# Fitting a minibinder to a bacterial thioredoxin

Our target was a thioredoxin from Alphaproteobacteria: MSETCQIVCGHCGRTNRLPAERAPEAARCGVCHQALFTGHPIEVDEEGFQRHVANNEIPVLVDVWAPWCGPCRAMAPMYERAARELEPKVRLLKLNSDNTPNLSSRLNITGIPTLLLMRGGREVARHAGAMDARSIVAWTQAGLTDS

We started from this 94-residue minibinder: MSDVEKLLELIEKMEGEVIEKMKKEKKSPEEIFMEVYDKHEEELEKLHSEEAKELGIDPNQVLFAPLIGLVFDDEEYKKKFKKHLKKIKKIIKQ

The two are predicted to dock like this:
Amino acid sequence: MSETCQIVCGHCGRTNRLPAERAPEAARCGVCHQALFTGHPIEVDEEGFQRHVANNEIPVLVDVWAPWCGPCRAMAPMYERAARELEPKVRLLKLNSDNTPNLSSRLNITGIPTLLLMRGGREVARHAGAMDARSIVAWTQAGLTDS
Amino acid sequence: MSDVEKLLELIEKMEGEVIEKMKKEKKSPEEIFMEVYDKHEEELEKLHSEEAKELGIDPNQVLFAPLIGLVFDDEEYKKKFKKHLKKIKKIIKQ
Repeated sequence: MSETCQIVCGHCGRTNRLPAERAPEAARCGVCHQALFTGHPIEVDEEGFQRHVANNEIPVLVDVWAPWCGPCRAMAPMYERAARELEPKVRLLKLNSDNTPNLSSRLNITGIPTLLLMRGGREVARHAGAMDARSIVAWTQAGLTDS
Repeated sequence: MSDVEKLLELIEKMEGEVIEKMKKEKKSPEEIFMEVYDKHEEELEKLHSEEAKELGIDPNQVLFAPLIGLVFDDEEYKKKFKKHLKKIKKIIKQ
């Protein structure tokens, strides 16, 4: 039996089960037929955040940001690059803190941008402040090795 | 020329390029930042040396923080740059 992996669709939110190692770029959602991995982060609201964190069997990386935040705006293209390198082993989300104040408070977000590394529904690491793409990838990989 | 001196020259060159683009182009701060960063990323990577690490200089942070401070007029990142610049200039004097 080859190992399988539960993946939440970034378009419709439905749960899919895939071979963990095989052709993830070609994988499509069984419900909405969109690609499961596009090489881009997924923008989520609070419901989308909870769904992805709870139901993905791969690690979930979250960029907590806001449109008024200059350092967040500088990091956005770096986070895009990190997505291309980290997918399909990591799901990347963007969480606009202006639209999710209650969730941001519960996550104890005290500054932005903040990167949250989630695994198995739990936070395993966080980083405050902007990073370039290479640093995002290295930090993420280090956090996954320590867990 | 040492890798630290090369890094200082690169930072000054990139700052000049950002300032020129901000004055002359109808591009967003984000676009200007990425164009200048991408142009010089390969050279920055070559300057990430054992010498810089031993002196407590992270080329990616030294370059990334100044560009953010300049492009987005961010006071926290301007302070980070000034701190790193002082360290670099002190090292070059010796």

The site comprised a largely helical stretch of the target from Gly70 to Arg81, a loop from Gly129 to Asp132, and helical Arg134 and Ser135. No experiment stands behind these structures or binding outcomes; all were computed. A script edited the best design so far, the incumbent, to make each candidate.

## Helix 2 and the aromatic in helix 4

We began with M34L/D38N in helix 2. The binder's Met34 lay against the target's Pro77 and Met78, and its Asp38 formed a salt bridge with the target's Arg81. Predicted affinity stayed around baseline. Leucine retained only Pro77 and asparagine just grazed Arg81, suggesting those lost contacts were dispensable. The incumbent stayed.

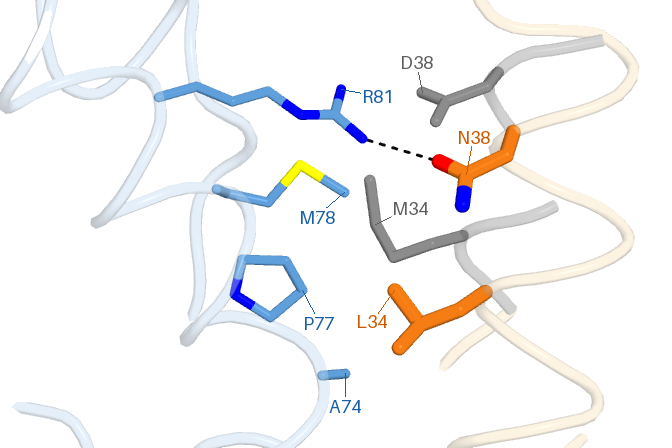
M34L/D38N beside the target's Pro77, Met78 and Arg81, with old side chains gray, new ones orange and target residues blue. The close-ups each come from a single predicted structure, whose polar contacts are dashed; only those that persist from model to model count as bonds in the text.

Next came E30A/F64H. The binder's Glu30, in helix 2, paired with the target's Arg73; its Phe64, in helix 4, covered the target's Met78 and Ala130 through Asp132. Predicted affinity fell sharply, and no reliable pose emerged. Removing a charge partner and putting a polar ring against methionines could each have contributed.

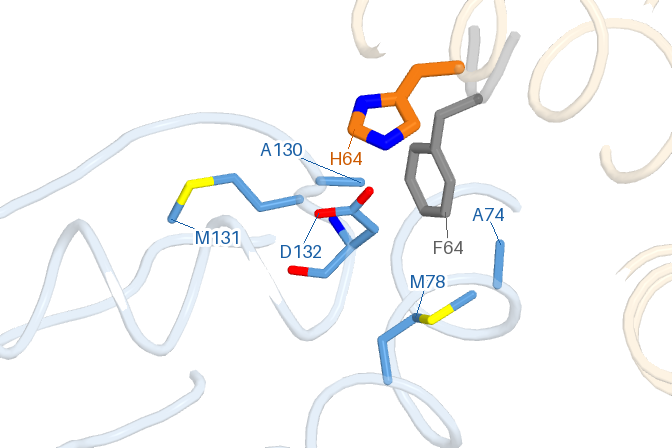
F64H, overlaid on the earlier pose, near the target's Met78, Ala130, Met131 and Asp132.

E30A/F64M changed the same two contacts, this time keeping position 64 hydrophobic. The modelled grip was far worse, again without a dependable pose. Suspicion fell on the shared loss of Glu30, though neither candidate isolated it.

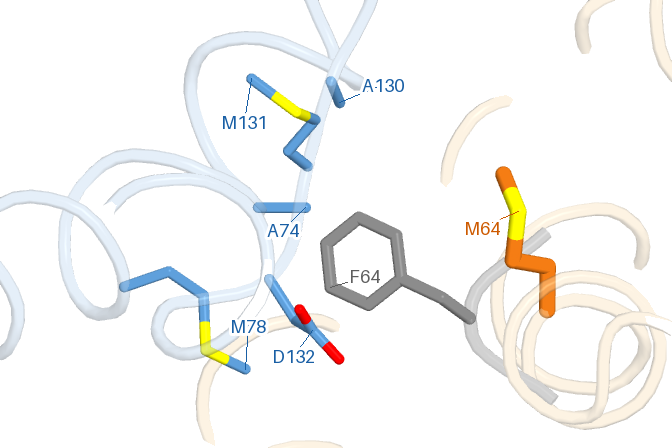
F64M, overlaid on the earlier pose, near the target's Met78, Ala130, Met131 and Asp132.

H40Y/E45D altered helix 2, where the binder's His40 had no steady target contact and its Glu45 paired with the target's Arg134. The predicted verdict was a large improvement, giving us a new incumbent. Tyr40 also stayed clear, while the shorter Asp45 kept the salt bridge. The contacts did not explain the gain.

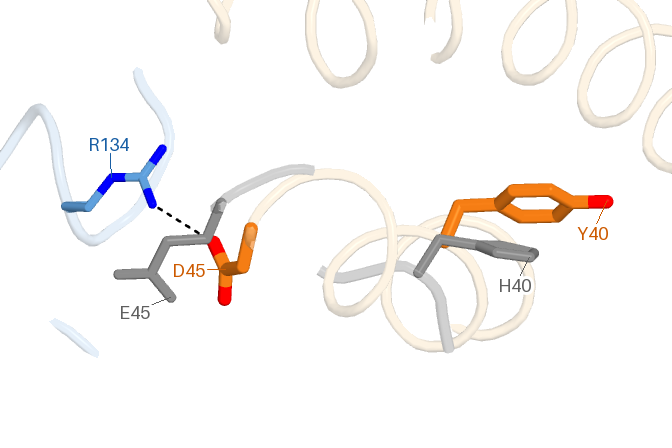
H40Y/E45D with the target's Arg134.

## Facing the target's Gly70 to Ala74

Now consider E41L/F72L. The binder's Glu41, in helix 2, only brushed the target's Arg81; its Phe72, in helix 4, rested on the target's Gly70, Arg73 and Ala74. Against the incumbent, the pair greatly lowered predicted affinity. Leu41 made no lasting contact, and Leu72 scarcely reached the three residues. Perhaps that patch needed a ring's broad face.

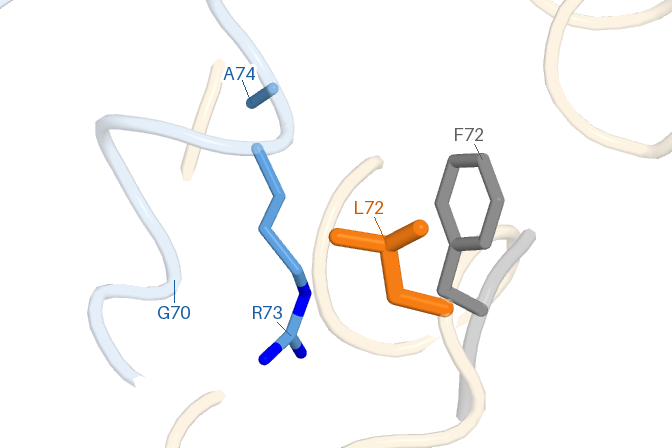
F72L near the target's Gly70, Arg73 and Ala74, with the old binder overlaid on the new pose.

H48Y/I68M changed the binder's His48, a loop residue without steady target contact, and Ile68 in helix 4, which touched the target's Pro71 and Ala74. Computed affinity dropped steeply. Tyr48 remained unengaged and Met68 reached only Pro71, while the binder's Phe72 and Asp74 lost packing with Arg73 and Pro71, respectively. Branched isoleucine may have seated this region better than flexible methionine.

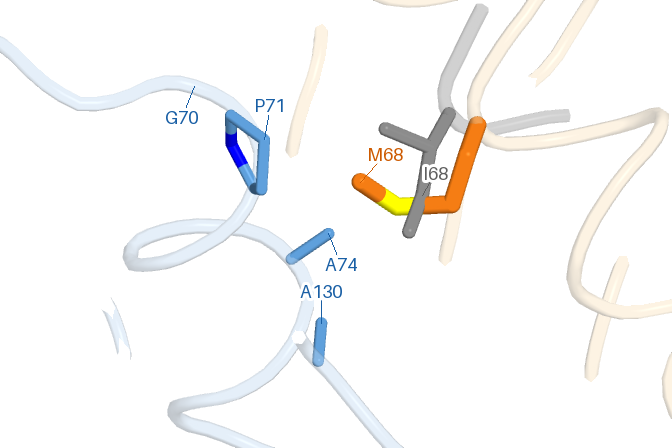
I68M near the target's Gly70, Pro71, Ala74 and Ala130.

E30R/H48E/F72M revisited the binder's uncontacted His48 and its two partners for the target's Arg73, Glu30 and Phe72. This candidate was predicted to grip far worse and could not be placed confidently. Arginine facing arginine plausibly brought repulsion, though the missing ring could also have mattered.

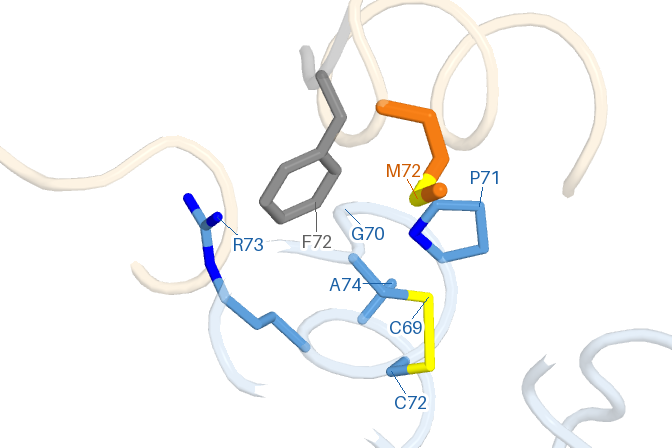
F72M, overlaid on the earlier pose, beside the target's Cys69 through Ala74.

F64M/F72Y edited both binder phenylalanines in helix 4, one over the target's Met78 and loop, the other over its Gly70, Arg73 and Ala74. The prediction was an improvement, and this became the incumbent. Met64 touched only Met131 and Asp132, while Tyr72 kept all three partners. Contacts offered no clear reason, and neither edit could claim sole credit. Still, methionine was evidently tolerated at 64, strengthening our earlier suspicion of E30A.

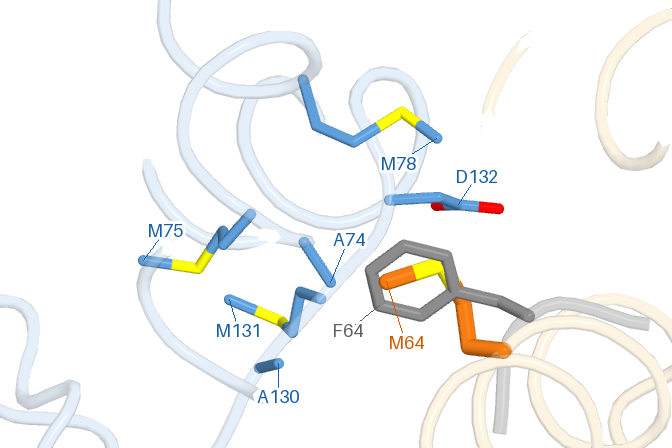
F64M near the target's Met78, Ala130, Met131 and Asp132.

E30R/Y72F reversed the binder's charge opposite the target's Arg73 and removed the hydroxyl from the ring over its Gly70, Arg73 and Ala74. Predicted affinity sank far below the incumbent's, leaving no trustworthy pose. Phenylalanine had served in earlier designs, so charge reversal seemed the likelier cause.

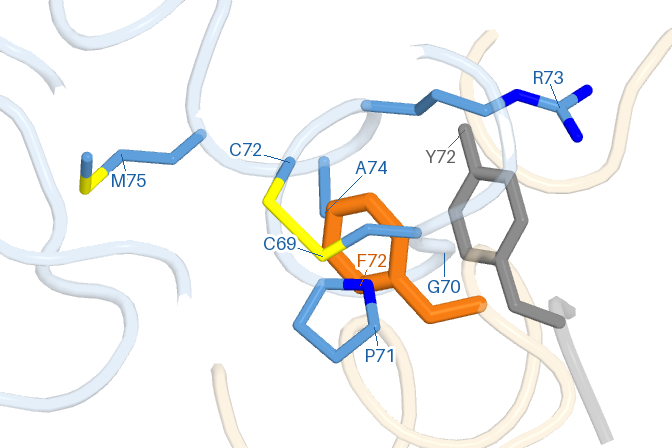
Y72F, overlaid on the earlier pose, beside the target's Cys69 through Met75.

F33Y/D74P changed the binder's Phe33, in helix 2 against the target's Ala74, and its loop residue Asp74, against the target's Pro71. Modelled affinity decreased greatly, and the pose became uncertain. A hydroxyl may have suited that nonpolar contact poorly, or proline may have distorted the loop.

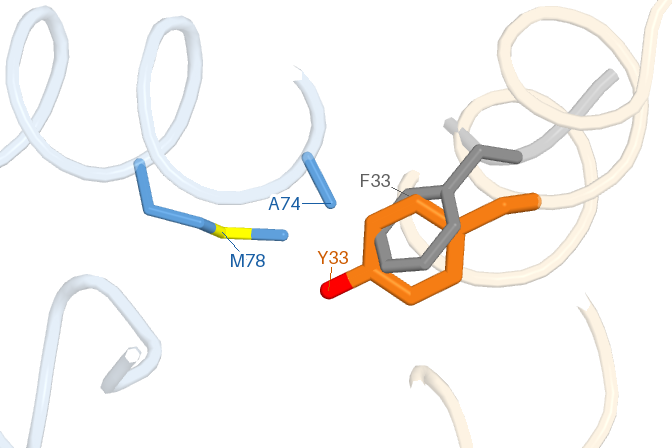
F33Y near the target's Ala74 and Met78.

## Around the target's arginines

D45N/Y72I replaced the binder's acid paired with the target's Arg134 and its ring beside the target's Arg73. The expected grip was much weaker, with no convincing placement. Asparagine cannot form a salt bridge and isoleucine offers no flat face; either might have been costly.

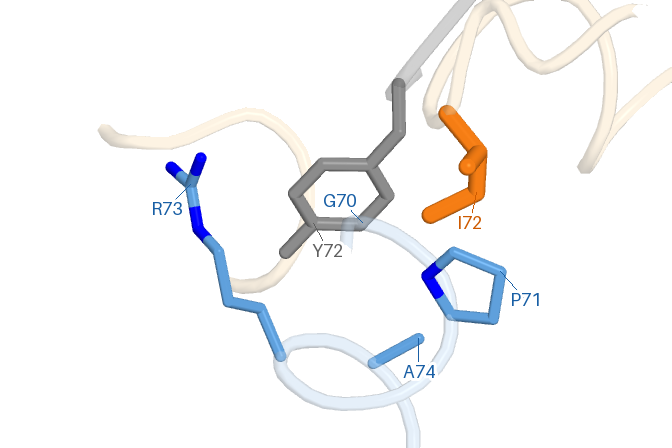
Y72I, overlaid on the earlier pose, near the target's Gly70, Pro71, Arg73 and Ala74.

F33L/M34E/Y72F edited three binder residues: Phe33 on the target's Ala74, Met34 on its Pro77 and Met78, and Tyr72 on its Gly70, Arg73 and Ala74. In sum, it was a large predicted setback. Leu33 kept Ala74, but Glu34 kept only Pro77 and Phe72 only Gly70. Despite some new packing elsewhere, the binder also lost Tyr37's hydrogen bond to the target's Asp132 and a salt bridge from Glu41 to the target's Arg134. A charge against nonpolar surface may have unsettled the fit.

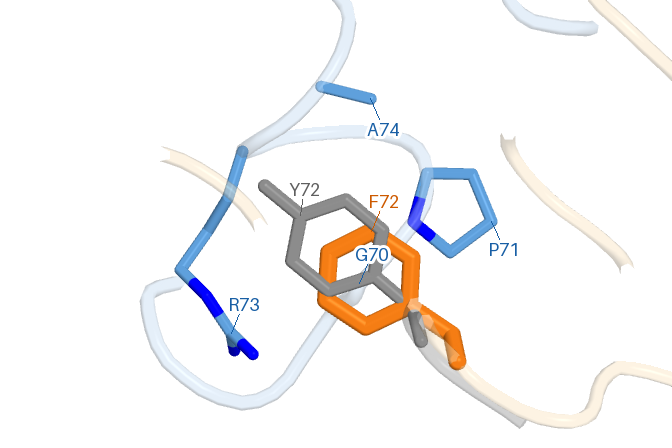
Y72F near the target's Gly70, Pro71, Arg73 and Ala74.

E30A/D74E removed the binder's acid opposite the target's Arg73 and lengthened the one touching its Pro71. This lowered predicted affinity far below baseline, with the pose unresolved. Since D74E preserved charge, the missing salt bridge was the stronger suspect.

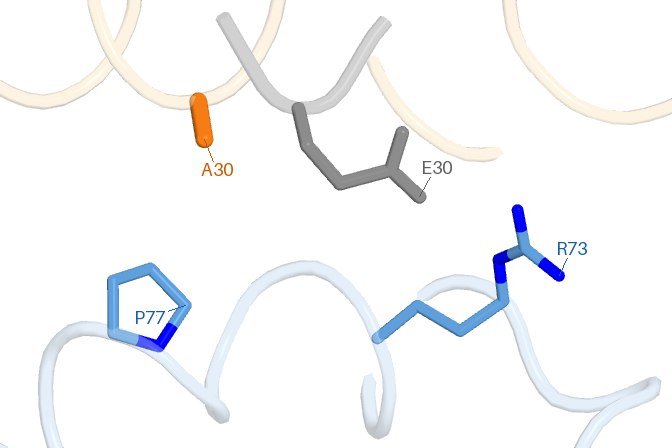
E30A near the target's Arg73 and Pro77.

P29W/E30T/Y72D changed three binder neighbors of the target's Arg73: Pro29 grazed it, Glu30 paired with it, and Tyr72 lay against it. Computed affinity plunged, and no credible pose remained. The acid at 72 apparently could not compensate for added bulk, a missing ring and a neutral position 30.

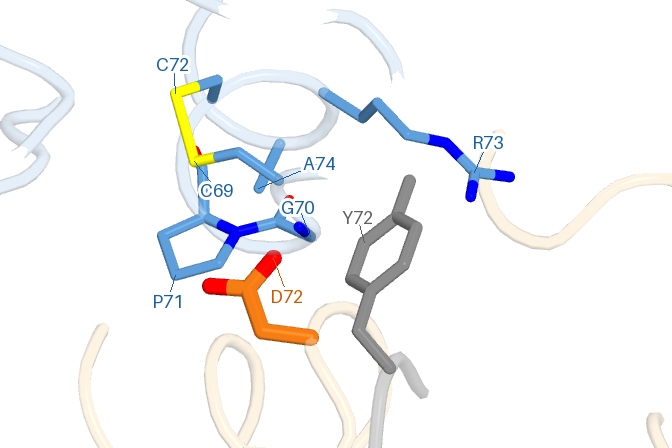
Y72D, overlaid on the earlier pose, beside the target's Cys69 through Ala74.

M22K/E30D swapped the binder's Met22, in helix 1 without steady target contact, and shortened its acid facing the target's Arg73. The predicted grip was about the same, so the incumbent stayed. Lys22 remained unengaged; Asp30 kept the salt bridge and nestled against Arg73. The binder's Asn60 gained a hydrogen bond to the target's Ser135, while its Tyr37 lost one to the target's Asp132. Charge seemed to matter more than length at 30.

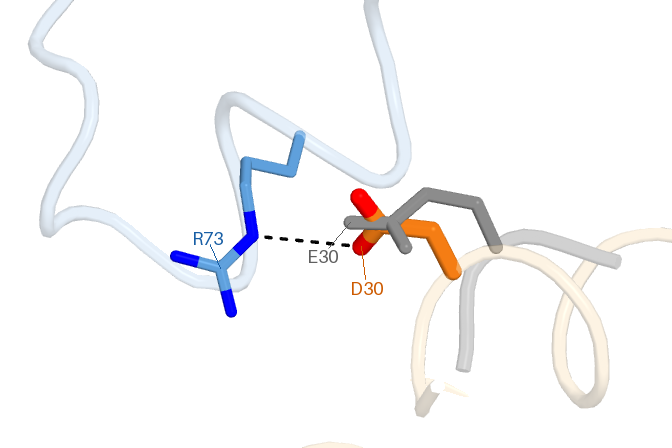
E30D with the target's Arg73.

## Along the target's loop

Then came L44A/N60G/K80R. The binder's Leu44 in helix 2 and Lys80 in helix 5 had no steady target contacts; its Asn60 in helix 4 skimmed the target's Asp132, Arg134 and Ser135. The computed result was an improvement, and it was carried forward. Ala44 stayed clear, Gly60 brushed Asp132, and Arg80 brushed the target's Gly129. The binder's Gln61 now touched the target's Met131 and hydrogen-bonded to its Ala130 backbone. Glycine may have made room for this approach, which also brought the binder's Asp58 near the like-charged Asp132, but no edit was tested alone.

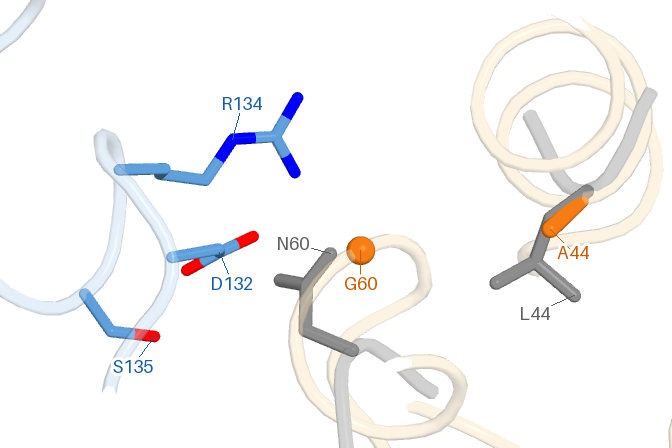
L44A/N60G with the target's Asp132, Arg134 and Ser135.

## The whole interface

That candidate was the overall best, with a confidently modelled interface and far better predicted binding than the start. It carried H40Y/L44A/E45D/N60G/F64M/F72Y/K80R.

Its sequence was: MSDVEKLLELIEKMEGEVIEKMKKEKKSPEEIFMEVYDKYEEEADKLHSEEAKELGIDPGQVLMAPLIGLVYDDEEYKKRFKKHLKKIKKIIKQ

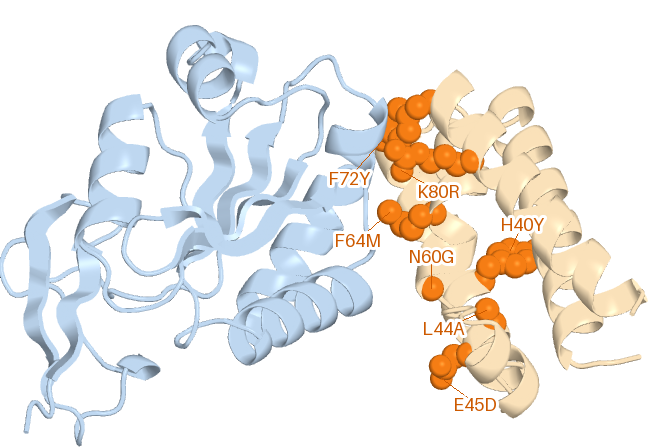
The final complex, with the target pale blue, the binder pale orange and side chains differing from the start as orange spheres.

So what did this target want? Edits always came in groups, so these are inferences. The predictions favored acids facing its arginines: glutamate or aspartate at binder position 30 for Arg73, and Asp45, joined by Glu41, for Arg134. The binder's Asp38 paired with Arg81 but seemed less essential.

They favored an aromatic ring at binder position 72, tyrosine in the best design, over the target's Gly70, Arg73 and Ala74. The binder's hydrophobic Phe33, Met34, Met64 and Ile68 covered the target's Pro71, Ala74, Pro77 and Met78. Its Tyr37, Gln61 and Tyr77 supplied hydrogen bonds to the target's loop, with tiny Gly60 alongside.

The predictions argued against a neutral or positive residue at binder position 30, losing the acid at 45 or the ring at 72, and adding polar groups to the hydrophobic core of the interface.